Substitutions in a minibinder against a bacterial four-helix bundle protein

One arginine stands out at the binding site of the target, a bacterial four-helix bundle protein: it forms salt bridges with three acidic side chains of the starting 82-residue minibinder. All structures and outcomes here are computed predictions, with no laboratory measurement behind them.

Target sequence: MDSGLTSGVRHPGLAAGRWHTLSLAEQMGNIGSEVGRARRWRDRDHGQFESAAFRALELLELTIRDPRWRRRLKELTRVKEIFCDEVWGSRVYQTNLEALERYFNVFALYARRDK

Starting binder sequence: KKKELAEKVYDRLEEKLIDHIDSDKVDFDLDIVLEAIDEVKEDNEDIADELKEKVKELKKEEDDTGISAVIIFSLMNKLVNQ

Predicted structure:
Amino acid sequence: MDSGLTSGVRHPGLAAGRWHTLSLAEQMGNIGSEVGRARRWRDRDHGQFESAAFRALELLELTIRDPRWRRRLKELTRVKEIFCDEVWGSRVYQTNLEALERYFNVFALYARRDK
Amino acid sequence: KKKELAEKVYDRLEEKLIDHIDSDKVDFDLDIVLEAIDEVKEDNEDIADELKEKVKELKKEEDDTGISAVIIFSLMNKLVNQ
């Protein structure tokens, strides 16, 4: 109802609370949206890239802490590891943001099915 | 030819990942990935065998019975873009 336009002050608890009402597919789809923003800005605007990357990481951390996904933590922590390596690491995994975005998009497509 | 097969495997694995979203499994079974390769290989037996060996190498580096889906997607992306 209230959009929370006074961001930051009113949203830390709200973001965590509303995040945990989302399905895994919805959570992962939202993370993928931020990954896509990071991809689009990476070679164009470093500030926008960092903002999107930090937001993606923040959401992924919330998903990892969601107790409903305990049995999927191996996958989720590997996703975090690979994302952080691609953005801030030595790129050991030899992936890229397009591949990660494609991975997350599977969840977004699932969330949009007639449910 | 190799890129084309890799893209078909990538597409098939996306379909199989949807099944994982609803299951208790946390990663792909090795057999699921090998099956995807067989399902789309057509006449490309040698290339399919090469892909299967790469997947088996990834499995050795995982400490359990499965392979993280995101790791397989990263491999497929690399092969499609080479």

This arginine, target R102, pairs with E7, D11 and E14 on binder helix 1. Binder helices 1 and 4 cover a largely nonpolar surface including target I82, Y103, V106 and F107, while acidic residues in the binder's loops and helix 3 meet target R71, K74 and R78. Substitutions are always in the binder. Each design is built on and compared with the reference, the best design so far, which is initially the starting sequence.

1. D24E with E62Q scores far below the reference. The longer acid at loop position 24 keeps its salt bridge to target R71, but neutral Q62 in helix 3 loses the bridges to target K74 and R78. The lost charge is the likelier cause, although neither substitution is tested alone.

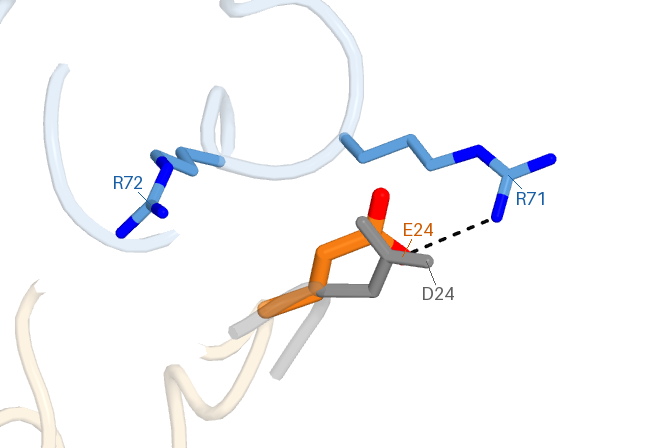
D24E near target R71 and R72, with the old side chain in gray, the new one in orange and target residues in blue. Here and below, any dashes link polar atoms that lie close in one sampled model; only those that persist from model to model count as bonds in the text.

2. S23D is disfavored by the calculation. This loop position loses its backbone hydrogen bond with target R72. Other contacts rearrange, with binder D63 replacing binder D27 as a partner of target K74, which suggests that aspartate shifts the loop.

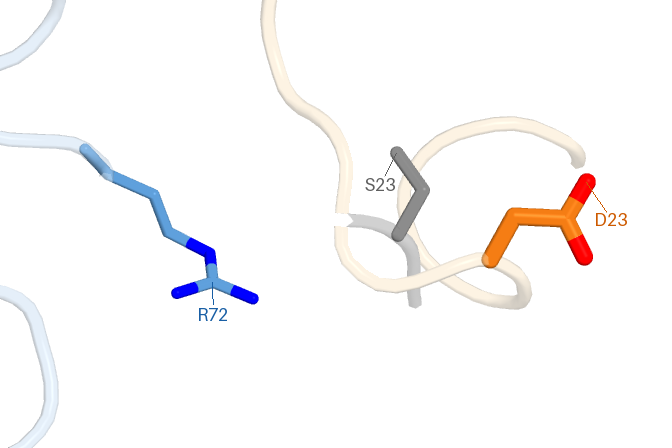
S23D beside target R72.

3. With L17V and G66Y, computed binding goes down sharply. L17 in helix 1 rests against target Y103, V106 and F107, whereas the shorter valine holds none of them. Loop residue G66 only grazes target K74, and tyrosine finds no lasting partner. Lost nonpolar packing is a plausible cause, though G66Y may contribute.

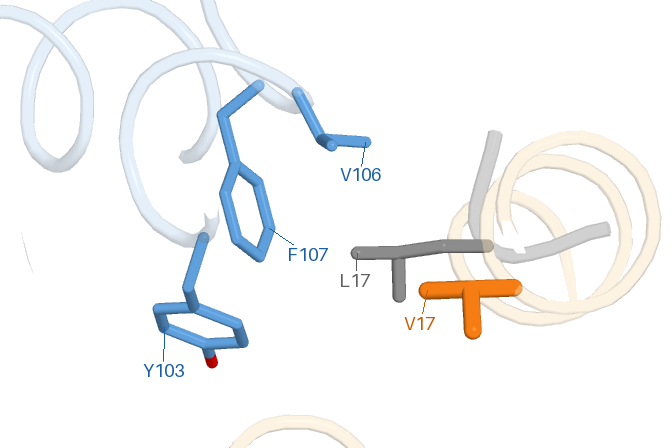
L17V with target Y103, V106 and F107.

4. I21W is less likely to bind, by the model. At the end of helix 1, isoleucine fits against target V106, F107 and Y110 and has a backbone hydrogen bond with R72. Tryptophan touches target L24, R72 and F107 but gives up V106, Y110 and that bond, suggesting that it is too bulky for the same seat.

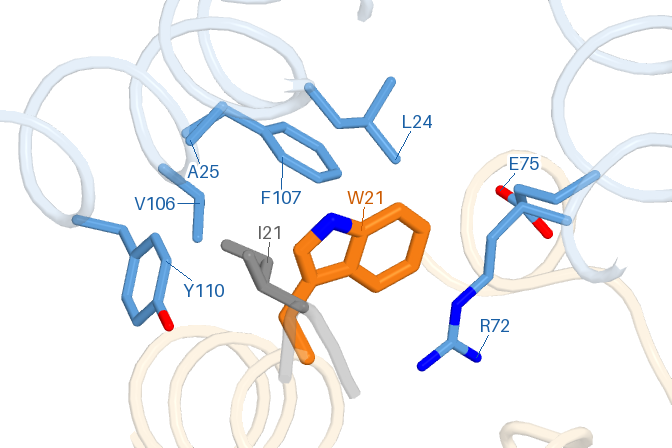
I21W among target L24, R72, V106, F107 and Y110.

5. N77H scores about level with the reference and is not kept. In helix 4, histidine retains the contact with target A99 and adds E98. The bridges from binder E7 to target R102 and binder E62 to target K74 disappear without evident net cost.

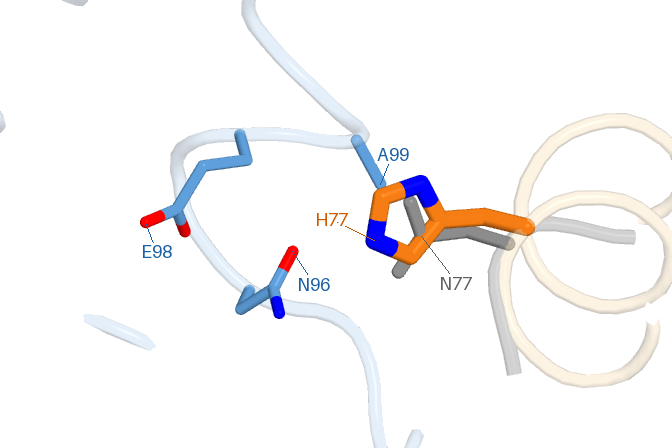
N77H near target N96, E98 and A99.

6. H20N with D64G leaves computed binding essentially unchanged, and the reference stands. Position 20 in helix 1 loses a marginal contact with target R72, and loop position 64 loses its salt bridge to target K74. A new backbone hydrogen bond between binder D63 and that lysine may compensate.

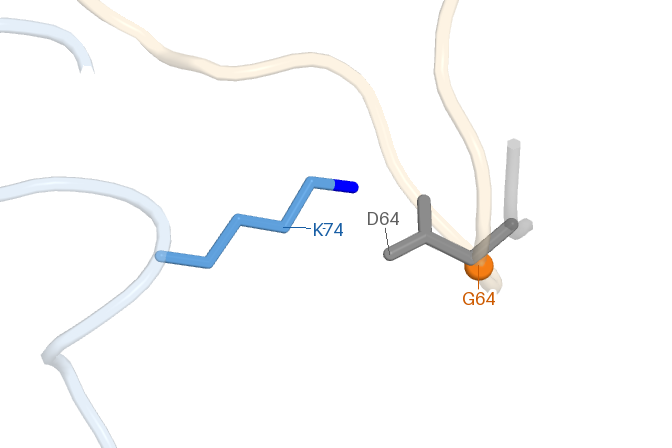
D64G beside target K74.

7. E62W with A69K is strongly disfavored by the calculation. Tryptophan forfeits the bridges to target K74 and R78. In helix 4, K69 trades alanine's backbone hydrogen bond with target E75 for a salt bridge and touches target Y103, but sits near the positive target R72. Either lost attraction or added repulsion could be responsible.

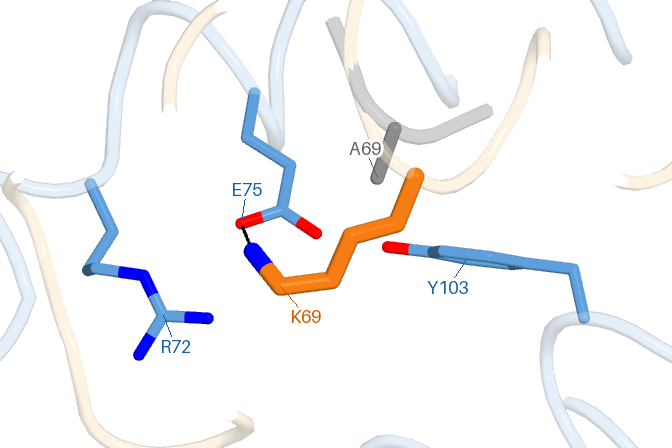
A69K with target R72, E75 and Y103.

8. Computed binding goes down with F73Y. The helix 4 ring still lies against target Y103 and V106 and now also reaches R102, which loses its bridges to binder D11 and E14. The added hydroxyl appears to disturb the acidic cluster around this arginine.

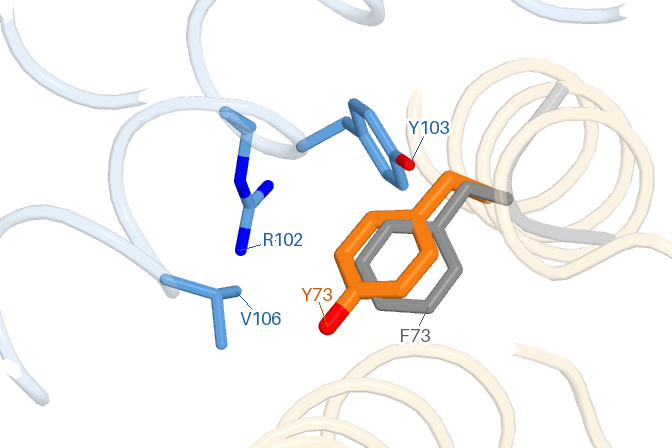
F73Y with target R102, Y103 and V106.

9. V26L is favored by the calculation and becomes the reference. Valine in this loop touches target R71 and R72, whereas leucine contacts target R72, E75 and F107. One extra carbon probably lets the loop join the nonpolar interface at F107. Binder S68 also gains a hydrogen bond to target E75.

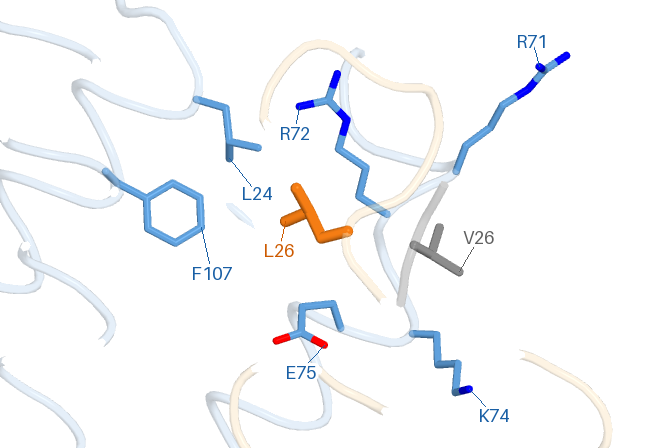
V26L among target R71, R72, E75 and F107.

10. I21E with S68W is much less likely to bind, by the model. In the reference, I21 leans on target F107 and Y110, and loop residue S68 hydrogen-bonds to target E75. The variant cannot be placed reliably, so its contacts are unknown. A charge facing aromatic rings and a bulky group in the loop are both possible liabilities.

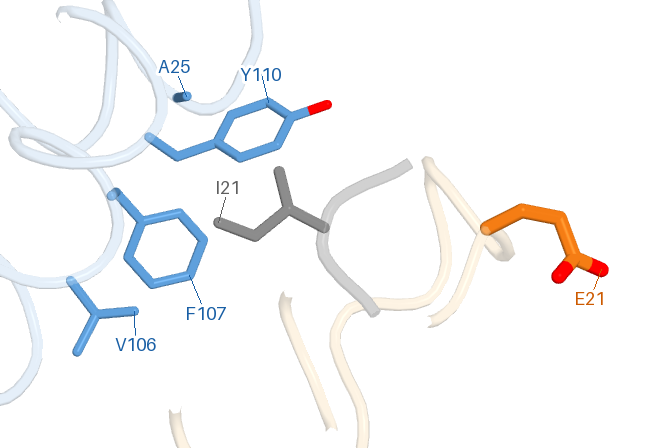
I21E, overlaid on the earlier design's pose, near target A25, V106, F107 and Y110.

11. E14D with E62L scores far below the reference. The shorter acid in helix 1 keeps both its bridge to target R102 and its contact with V106. Leucine at 62 loses the bridge to target R78, which again points to E62 without isolating it.

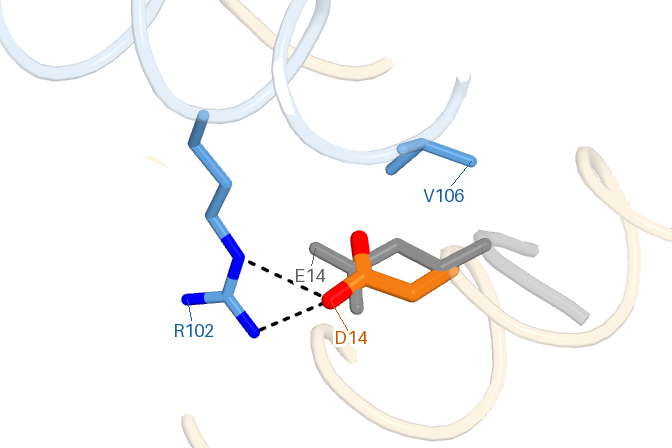
E14D beside target R102 and V106.

12. With S74V, computed binding goes down steeply. This helix 4 serine hydrogen-bonds to target T95 in the reference; valine has no hydroxyl and merely brushes target I82. Hydrogen bonds from binder I21 and S68 also vanish, so the branched side chain may unsettle the wider fit.

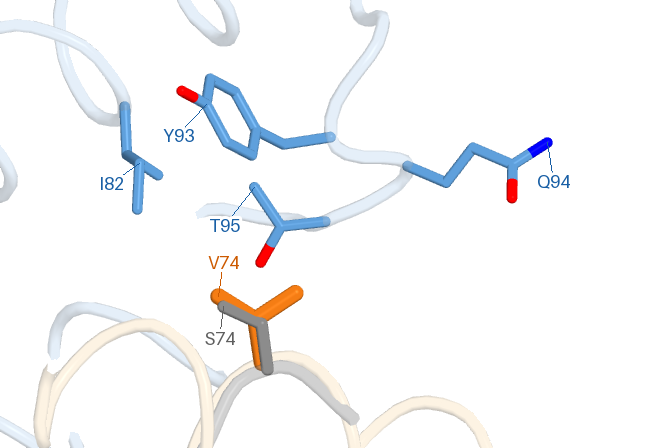
S74V with target I82, Y93, Q94 and T95.

13. The calculation disfavors L26M. Methionine keeps leucine's contacts with target R72, E75 and F107 and adds target L24, but neighboring binder D27 loses its bridge to target K74. That loss, or methionine's greater flexibility, may outweigh the extra reach.

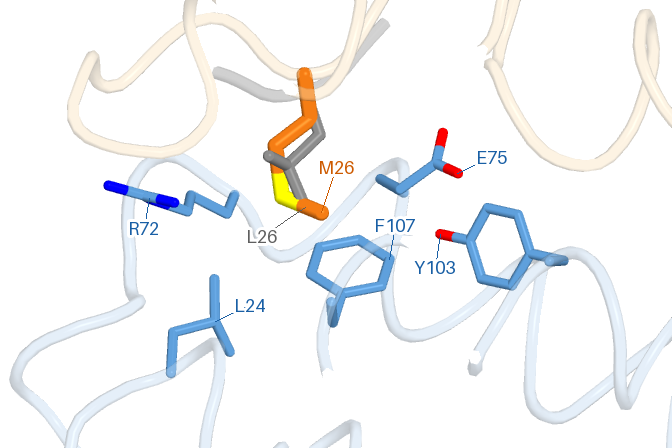
L26M among target L24, R72, E75 and F107.

14. N77E scores below the reference. Both side chains rest on target A99, so the contacts do not explain the result. Since histidine is tolerated here, repulsion from the nearby target E98 is one possibility.

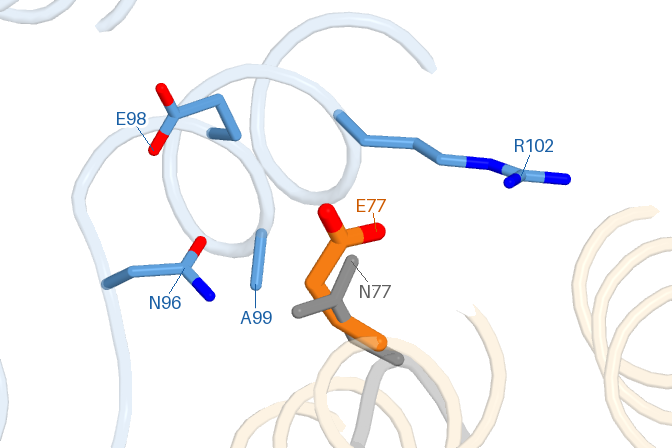
N77E near target N96, E98, A99 and R102.

15. D27T makes the design less likely to bind, by the model. The loop exchanges a salt bridge to target K74 for simple contact with target E75, and binder L17 slips off target F107. Binder D63 picks up the lysine, but apparently does not make up the difference.

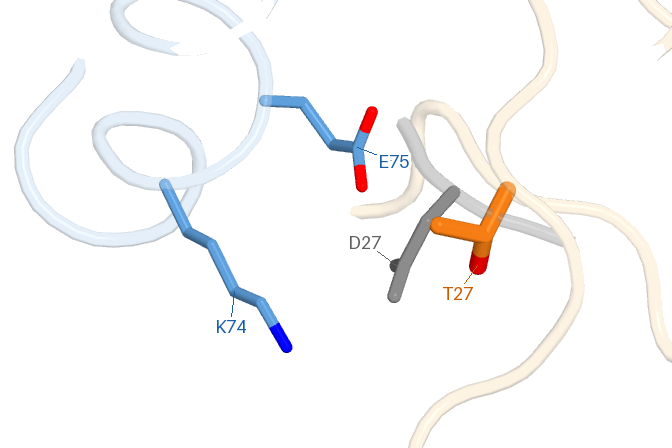
D27T beside target K74 and E75.

16. S68T with F73L scores about the same as the reference, and neither is carried forward. Threonine replaces the hydrogen bond to target E75 with packing against target K74, E75 and R78, while leucine preserves the contact with target Y103. Position 73 may not need a ring, although the two effects could offset each other.

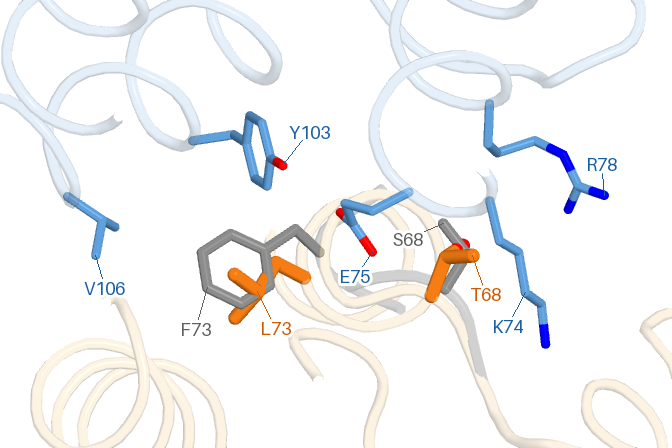
S68T and F73L with target K74, E75, R78, Y103 and V106.

17. With K25Y and E62W, computed binding goes down. Loop residue K25 has no stable target partner, and tyrosine only skims target R71. The bridge from position 62 to target R78 is lost, as is that from binder D27 to target K74, so weaker charge pairing is the likely explanation.

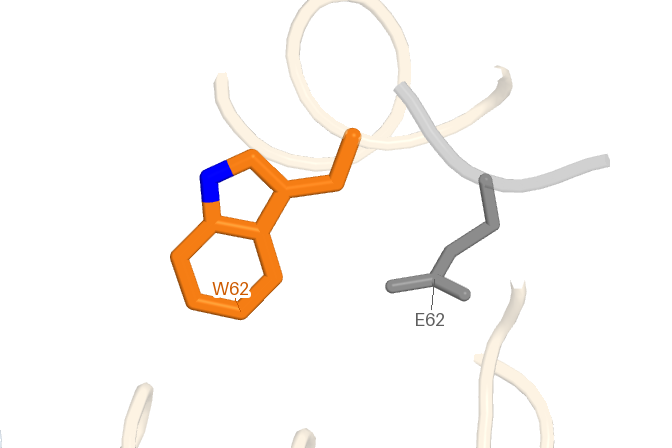
E62W, with the old binder overlaid on the new pose and no target residue close enough to draw.

18. V70L makes little difference to computed binding and is not adopted. This helix 4 position keeps its backbone hydrogen bond with target E75 and its contacts with V79, I82 and Y103, exchanging target R78 for L100. The pocket seems to accept either aliphatic side chain.

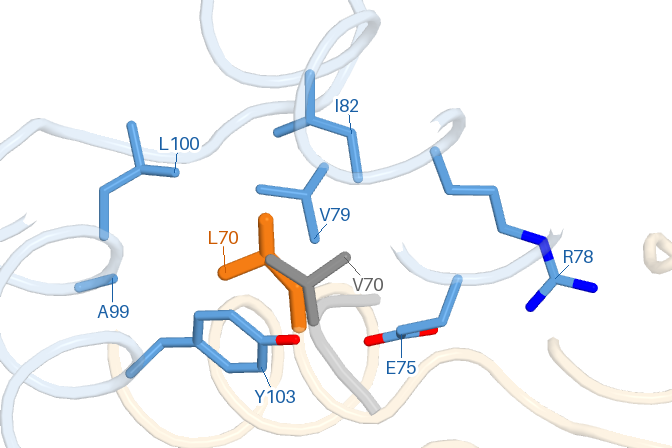
V70L among target E75, R78, V79, I82, L100 and Y103.

19. A6I with I71R scores above the reference, and both are kept. Position 6 in helix 1 has no persistent target contact before or after. In helix 4, the new arginine retains isoleucine's contacts with target R78 and Y93, loses target I82 and brings a like charge near R78. The contacts do not explain the gain, and neither substitution can be credited alone.

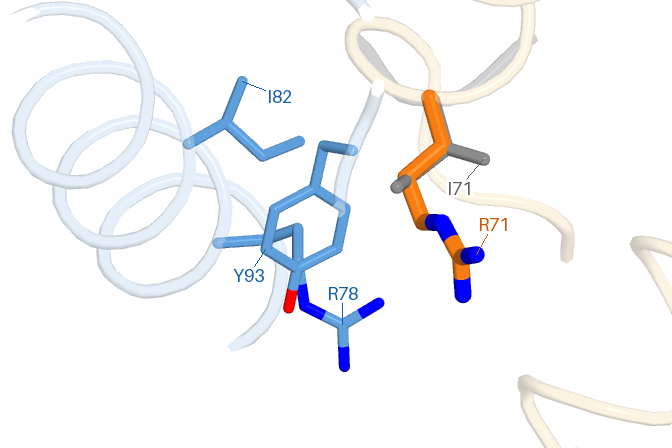
Binder substitution I71R with target R78, I82 and Y93.

The best design overall is design 19, which carries A6I, V26L and I71R. It scores above the starting binder, and its interface is predicted with confidence.

Final binder sequence: KKKELIEKVYDRLEEKLIDHIDSDKLDFDLDIVLEAIDEVKEDNEDIADELKEKVKELKKEEDDTGISAVRIFSLMNKLVNQ

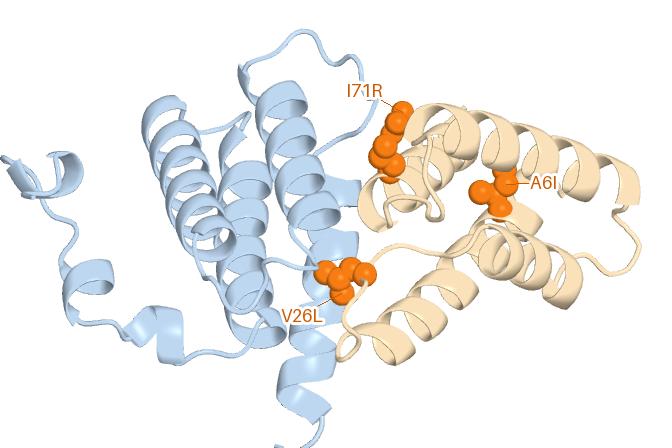
The final complex, with the target in pale blue, the binder in pale orange and the side chains changed by A6I, V26L and I71R as orange spheres.

The predictions favor a binder that covers target V79, I82, Y103, V106 and F107 with well-sized nonpolar side chains: leucine at 17, isoleucine at 21, leucine over valine or methionine at 26, valine or leucine at 70, and phenylalanine or perhaps leucine at 73. Around this core they favor acids facing the target's basic residues, with binder D11 and E14 at target R102, binder D27 at target K74, and binder E62 at target R78. The evidence for L17 and E62 comes from paired substitutions, although every design that replaces E62 is disfavored. Serine is preferred at binder positions 23 and 74, which hydrogen-bond with target R72 and T95, respectively. Isoleucine at binder position 6 and arginine at 71 are supported only as a pair.

The changes to avoid, by the model, are tryptophan at 21, tyrosine at 73, valine at 74, and loss of the acid at 27 or, probably, 62. Negative charge also has to be placed with care: despite the many basic residues at this site, aspartate at binder position 23 and glutamate at 77 each lower computed binding.